The target was carbon monoxide dehydrogenase subunit G from the Terrabacteria group.

Target sequence: MQLSGSHTLNATREQVWAALQDPAVLARCVPGVKDLSPDGPDRFRGSVDFQVGPVKGTYQGFLTMRNATPPESMTLDLEAKAPVGIIRATGVMQLQQQGNATVLTWTGSPQLSGMLATLGARLLPSVAQQMAGKFFSKLEVEAQRKPGGVTV

Starting minibinder: SLNIPSVGAKEFQIFIAEEFIKQAEKEAGDPDARKVLKALRRQRDILQGKKKDDFEGLTPEEKKMEMIAGLLVIIFYLNNIAIGLILILFMHN

Structure prediction before any mutation:
């Protein structure tokens, strides 16, 4: 199953980059993100605690960066180990200057099976679009407030 | 050495559950979507402290729907972390 989106931010790449460097902007755009610690080259580890029902528990997650071509593209592999099994997802992001705008494309590829895949196929795409849309709409507004781009 | 604390995870899980609830309400013509909607609402209420977790008293079908609902939230939470981290890493490079 693949989740994806493409967003054109009506701001220059310099403005988008400046907004992404502002911790107050990031806190408004991405709730709940905090610290990661290194776990080797291009690899980070962390723990998250889920407090809901039969999936309650501590999940140890690993994030591996691959094929990074900053500021153009990168692949991120997520693996989480939990009592319910191993959860894997892959994300790809690409950033392109297009005139005086920035085009951001992203994909996410969670590994699903059974009824989880059936219900996921119905629910995940719309939820992912709404949340990614909310993030990029907020980022666009914040970037437009930043100085330093050349609008052509 | 630095550890990543579990701060904000509960509040973000509630937020994600509410987004799935909204979408499942739109799909309520489907019986499976209605069943997972019931599970999502139960789990949100437990996370908010409004309900005790009575999982062991559920029927086998209800337990299955609770597992599916929980996995949707966890998978999306983990996928959302990956998306947010990509943007942070670009800031550092």
């Amino acid at each position: 199953m693949q989740l994806s989106g493409s967003h054109t931010l009506n701001a220059t790449r310099e403005q988008v980059w400046a907004a992404l460097q502002d911790p107050a902007v990031l806190a408004r755009c991405v709730p709940g993100v905090k610290d990661l610690s290194p776990d080797g080259p291009d690899r980070f580890r962390g723990s998250v605690d889920f407090q809901v029902g039969p999936v309650k528990g501590t999940y140890q997650g690993f994030l591996t960066m691959r094929n990074a071509t900053p500021p153009e593209s990168m692949t991120l592999d997520l693996e989480a180990k939990a009592p319910v099994g191993i959860i894997r997802a892959t994300g790809v992001m690409q950033l392109q200057q297009q005139g005086n705008a920035t085009v951001l494309t992203w994909t996410g590829s969670p590994q699903l099976s059974g009824m989880l895949a059936t219900l996921g196929a119905r629910l995940l795409p719309s939820v992912a679009q709404q949340m990614a849309g909310k993030f990029f709409s907020k980022l666009e507004v914040e970037a437009q407030r930043k100085p330093g781009g050349v609008t052509v | 050495s630095l550890n990543i604390p579990s701060v904000g995870a509960k509040e973000f899980q509630i937020f994600i559950a509410e987004e799935f609830i909204k979408q499942a309400e739109k799909e309520a013509g489907d019986p499976d979507a209605r069943k997972v909607l019931k599970a999502l609402r139960r789990q949100r209420d437990i996370l908010q402290g409004k309900k005790k977790d009575d999982f062991e008293g559920l029927t086998p079908e209800e337990k299955k729907m609770e597992m599916i609902a929980g996995l949707l939230v966890i998978i999306f939470y983990l996928n959302n972390i990956a998306i947010g981290l990509i943007l942070i890493l670009f800031m550092h490079n």

Every structure and effect described here was predicted by computation, and nothing rests on measured binding.

V36D/H92R lowered predicted affinity relative to the starting design. Binder V36, in helix 2, had rested against target L119, while H92, near the end of helix 3, had no stable partner. The variant could not be placed reliably on the target. A charge beside a leucine may have been unfavorable, but the two mutations were not separated.

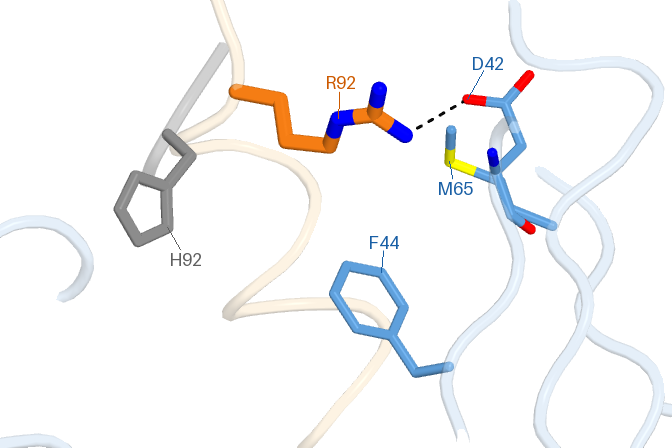
H92R, with the old side chain in gray, the new one in orange, and target D42, F44 and M65 in blue. The close-ups each come from a single predicted structure, whose polar contacts are dashed; the text counts only contacts that most of the models share.

F76Y left predicted affinity about the same. This helix 3 ring lay against target L124, V127, A128 and M131 with or without the hydroxyl. The binder shifted and its V7 formed a backbone hydrogen bond with target G32, to no net benefit.

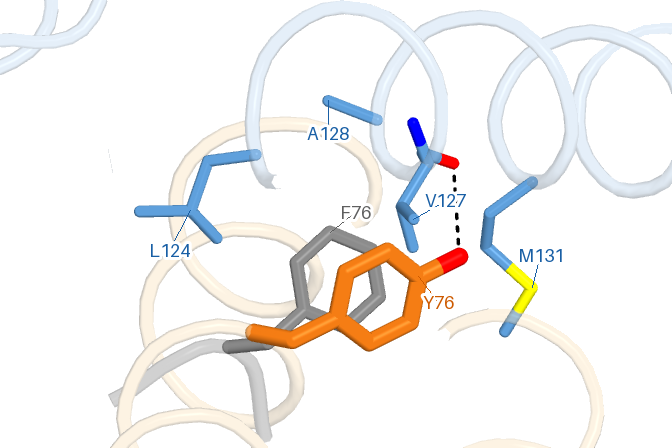
F76Y beside target L124, V127, A128 and M131.

With V36I/F90M, predicted affinity again held level. Isoleucine kept the valine's contact with target L119. In helix 3, binder F90 had touched target P70, P71, S73 and M74, whereas the flexible methionine traded the prolines for E72, M93 and L95.

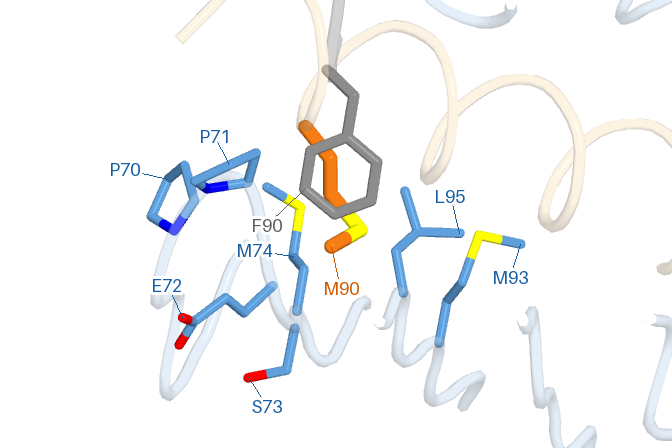
F90M with target P70 through M74, M93 and L95.

N93L made no real difference to predicted affinity. Neither asparagine nor leucine at the binder's C-terminus held a lasting contact, so the added hydrophobic surface apparently had nothing to bury itself against.

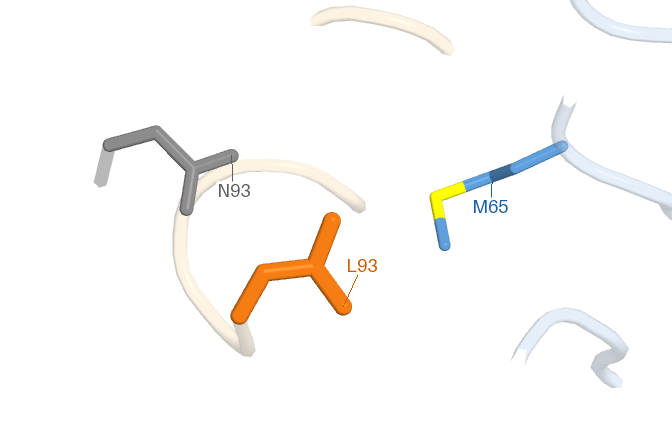
N93L near target M65, with the old binder overlaid on the new pose.

Predicted affinity was also steady for F12M/L85S. In helix 1, methionine preserved the phenylalanine's contacts with target P31 and M131. In helix 3, the short, polar serine gave up the leucine's contact with target L63, while the binder shifted and brought its V7 against target P31.

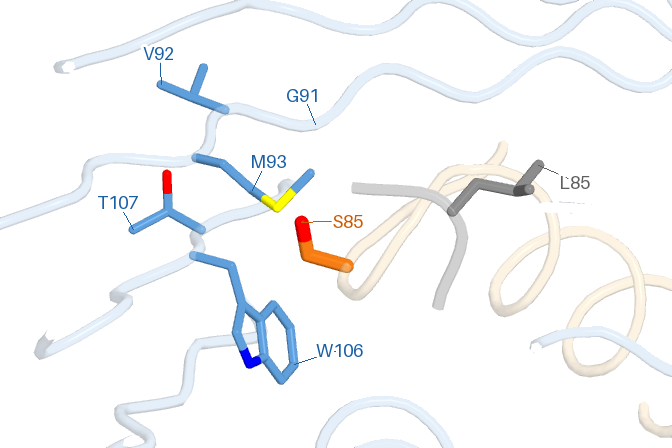
L85S with target G91, V92, M93, W106 and T107, the old binder superimposed on the new pose.

F76Y/I83Q produced no clear change in predicted affinity, leaving the start as the best design so far. In a shifted pose, binder Y76 retained target A128 and M131 but lost L124 and V127. Glutamine at binder position 83 still lay against target W106, suggesting that this helix 3 site could tolerate a polar side chain.

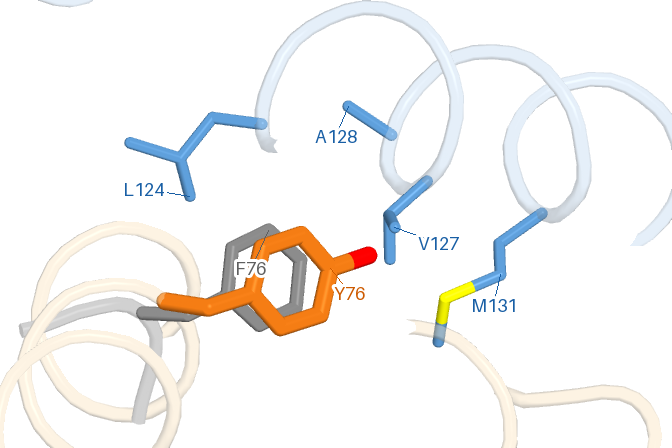
F76Y and the target's L124, V127, A128 and M131.

A82L/F90M raised predicted affinity sharply and became the best design so far. Binder A82, in helix 3, had only grazed target L63 and L76, but leucine reached L76, L78, A89, T90 and G91 on the target's strands. The binder's N-terminal L2, I4 and P5 also settled against target L36, V30 and P23, respectively. Binder M90 made the same contacts as in the neutral V36I/F90M variant. That points to leucine filling space that alanine had left open, although A82L was never tested alone.

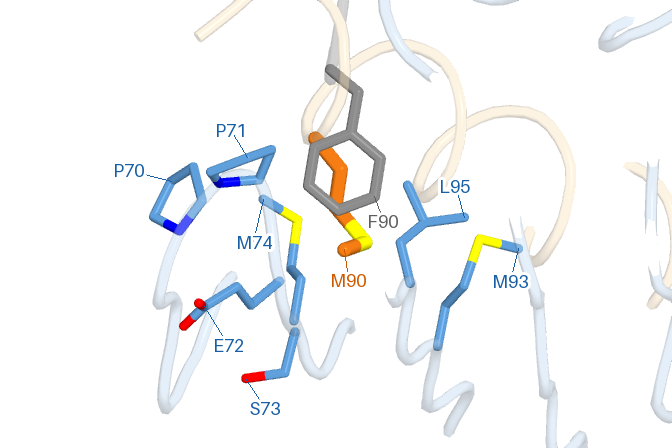
F90M among target P70 through M74, M93 and L95.

On that background, V73I/I74L caused a large fall in predicted affinity and was dropped. Both helix 3 positions kept their partners: target F50 and V52 for position 73, and target F50, Y59 and I87 for position 74. The new contacts of binder L2, I4 and P5 disappeared, while others formed elsewhere. The local contacts did not explain so large a loss.

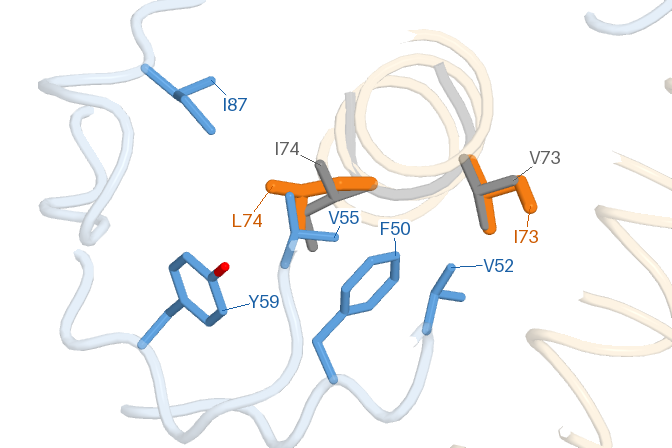
V73I and I74L with target F50, V52, V55, Y59 and I87.

Predicted affinity rose with F15E/I74L, and both mutations were carried forward. In helix 1, glutamate kept the phenylalanine's contact with target M131, and binder L74 again met target F50, Y59 and I87. Nearby, binder E19 gained target Q130, and binder Q23 moved from target L123 to V127. An acidic residue may have suited this target helix, which carries K134, but neither mutation was isolated. Since I74L was acceptable here, the preceding fall probably came from V73I or from that particular pairing.

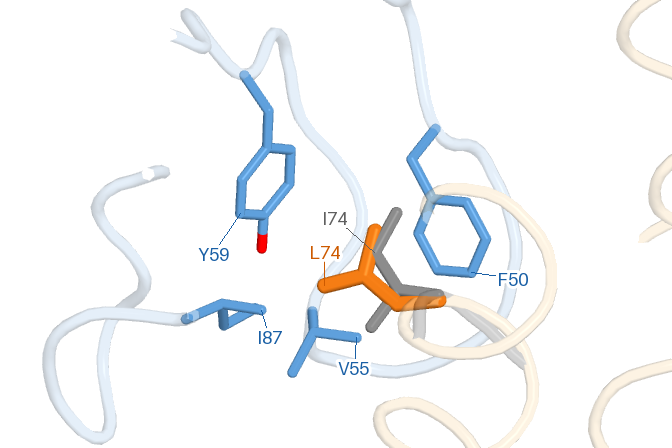
I74L beside target F50, V55, Y59 and I87.

L82Y reduced predicted affinity, so leucine stayed. The tyrosine made hydrogen bonds to the backbone of target L76 and G91 but no longer touched target L78, A89 or T90. Binder I86, I88 and M91 also lost contacts. The rigid ring was probably too bulky for the site, costing more in packing than its hydrogen bonds returned.

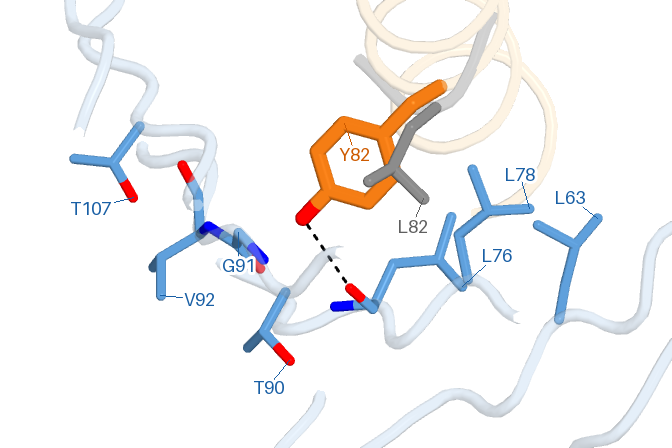
L82Y with target residues including L76, L78, T90 and G91.

F76Q increased predicted affinity and joined the best design so far. Glutamine kept target V127, A128 and M131 while letting go of L124. Binder Q23 regained target L123 and formed a hydrogen bond to S126, and binder A9 met target P31, although some packing was lost elsewhere. Tyrosine had brought no gain here, so removing the ring may have mattered more than adding polarity, perhaps by letting helix 1 sit more comfortably against the target.

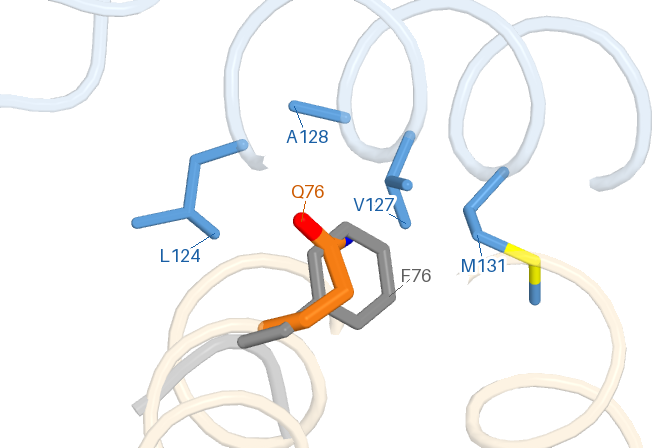
F76Q alongside target L124, V127, A128 and M131.

With A24W/E66V, predicted affinity fell, and neither mutation was kept. In helix 1, tryptophan reached target R122 and L123, where alanine had only brushed L123. In helix 3, valine lost the glutamate's contact with target P54 and scarcely reached G53. Binder Q23 also lost target L123 and its hydrogen bond to S126. Crowding by the tryptophan, the missing P54 contact, or both could have been responsible.

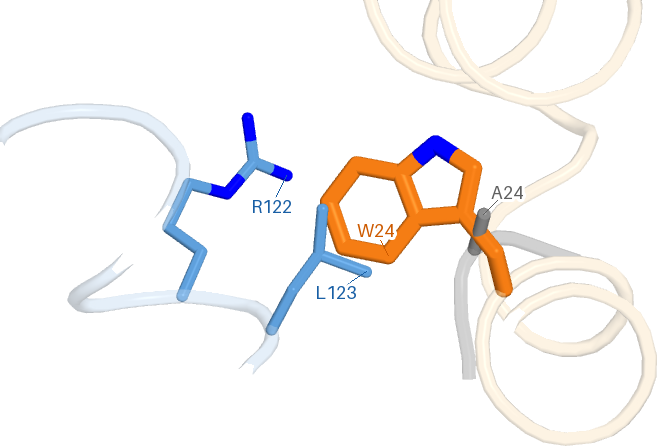
A24W next to target R122 and L123.

I4W left predicted affinity essentially unchanged. The larger side chain in the N-terminal loop added target A27 to its existing partners, L26 and V30. However, binder P5 and A9 lost contacts, and binder V7 lost its backbone hydrogen bond to target G32, so the gains and losses may have cancelled.

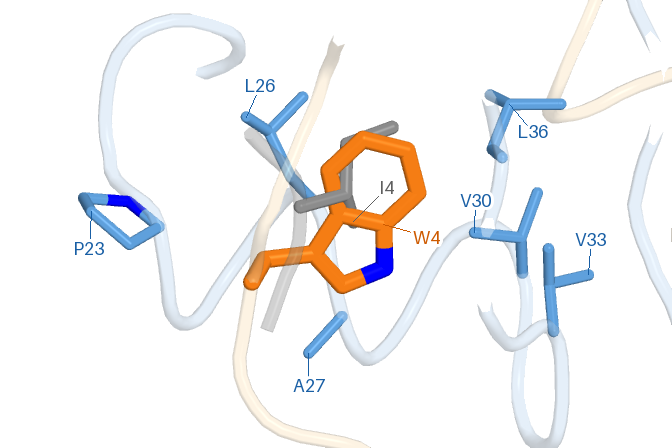
I4W with target P23, L26, A27, V30, V33 and L36.

I4Y/L82N was likewise neutral for predicted affinity. Tyrosine added target L36 to the isoleucine's contacts. Asparagine lost the leucine's packing against target T90 and G91 but stayed on L76 and formed a hydrogen bond to its backbone. A polar residue of roughly leucine's size may therefore have fitted binder position 82, unless the tyrosine masked a cost.

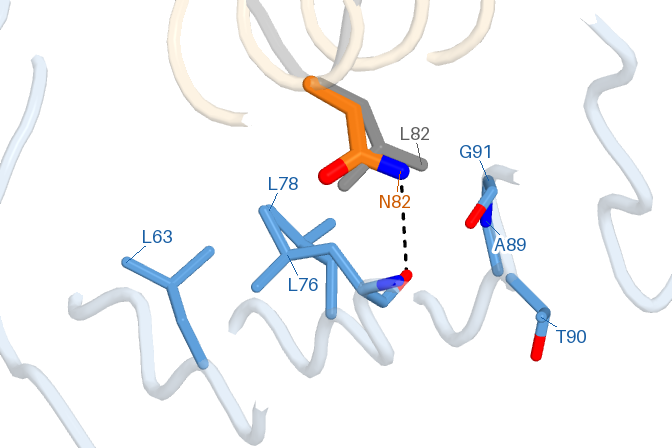
L82N among target L63, L76, L78, A89, T90 and G91.

Predicted affinity hardly moved with Q76V/M91F. Valine touched target V127, A128 and M131 just as glutamine had, consistent with that site accepting smaller, nonaromatic residues. Near the end of helix 3, phenylalanine kept target V16, W17 and L20, added P71 and L95, and made a hydrogen bond from its backbone to W17. Binder L82 meanwhile exchanged target T90 and G91 for L78.

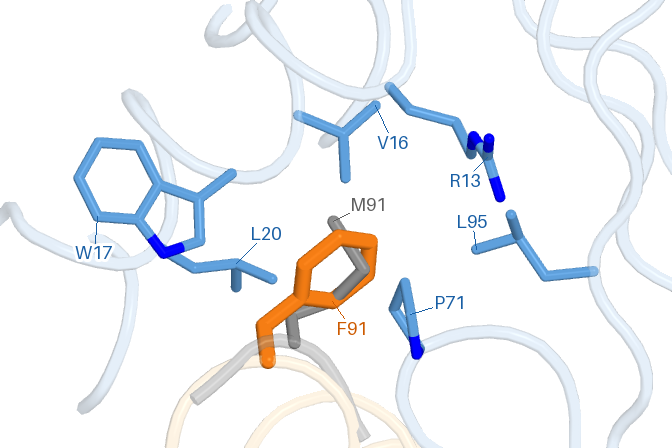
M91F with target R13, V16, W17, L20, P71 and L95.

G70A had no appreciable effect on predicted affinity. This helix 3 glycine had been at the edge of contact with target F50, V52 and V55. Alanine also approached target G53 and P54, but its methyl group made no firm contact.

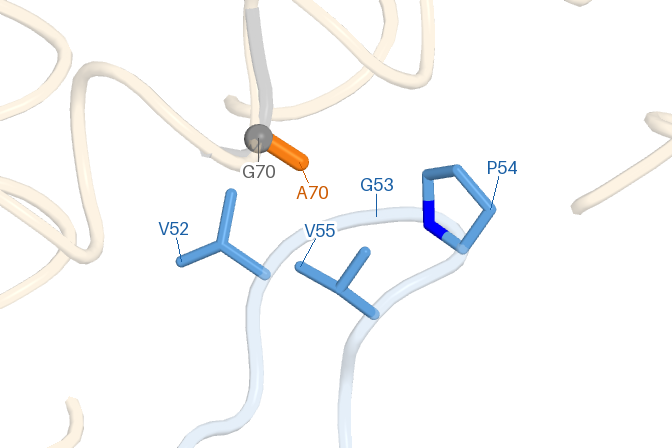
G70A near target V52, G53, P54 and V55.

The best design overall carried F15E/I74L/F76Q/A82L/F90M, with a confidently modelled interface and predicted affinity far above that of the start.

Final sequence: SLNIPSVGAKEFQIEIAEEFIKQAEKEAGDPDARKVLKALRRQRDILQGKKKDDFEGLTPEEKKMEMIAGLLVLIQYLNNILIGLILILMMHN

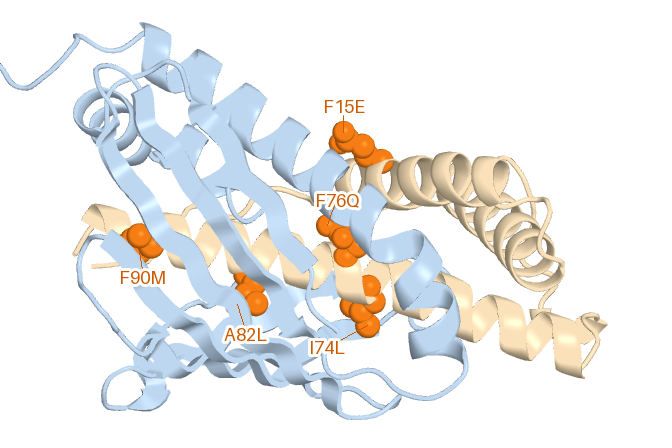
The whole final complex, with the target in pale blue, the binder in pale orange, and side chains that differ from the start as orange spheres.

Taken together, the predictions favored a long, largely hydrophobic helix 3 as the core of the interface. Binder V73, L74 and Y77 gathered around target F50, binder L82 and I86 lay on the target's strands, and binder M90 and M91 reached target M74 and W17, respectively. Position 82 appeared to need a medium-sized side chain such as leucine, and position 76 did better with glutamine than with an aromatic ring. Leucine at 74 and methionine at 90 belonged to improved variants, though their individual contributions remained unresolved.

Along the target helix from R122 to K134, the best predicted design supplied polar partners. Binder E15 and E19 formed salt bridges with target K134, binder E27 and D30 did so with target R122, and binder Q23 hydrogen-bonded to target S126.

The predictions argued against tyrosine at binder position 82 and against the pairs V73I/I74L, A24W/E66V and V36D/H92R. Variants with extra bulk at binder positions 4, 70 or 91 gained nothing. In the models, this target favored side chains that filled the available space while leaving their neighbors' contacts largely intact.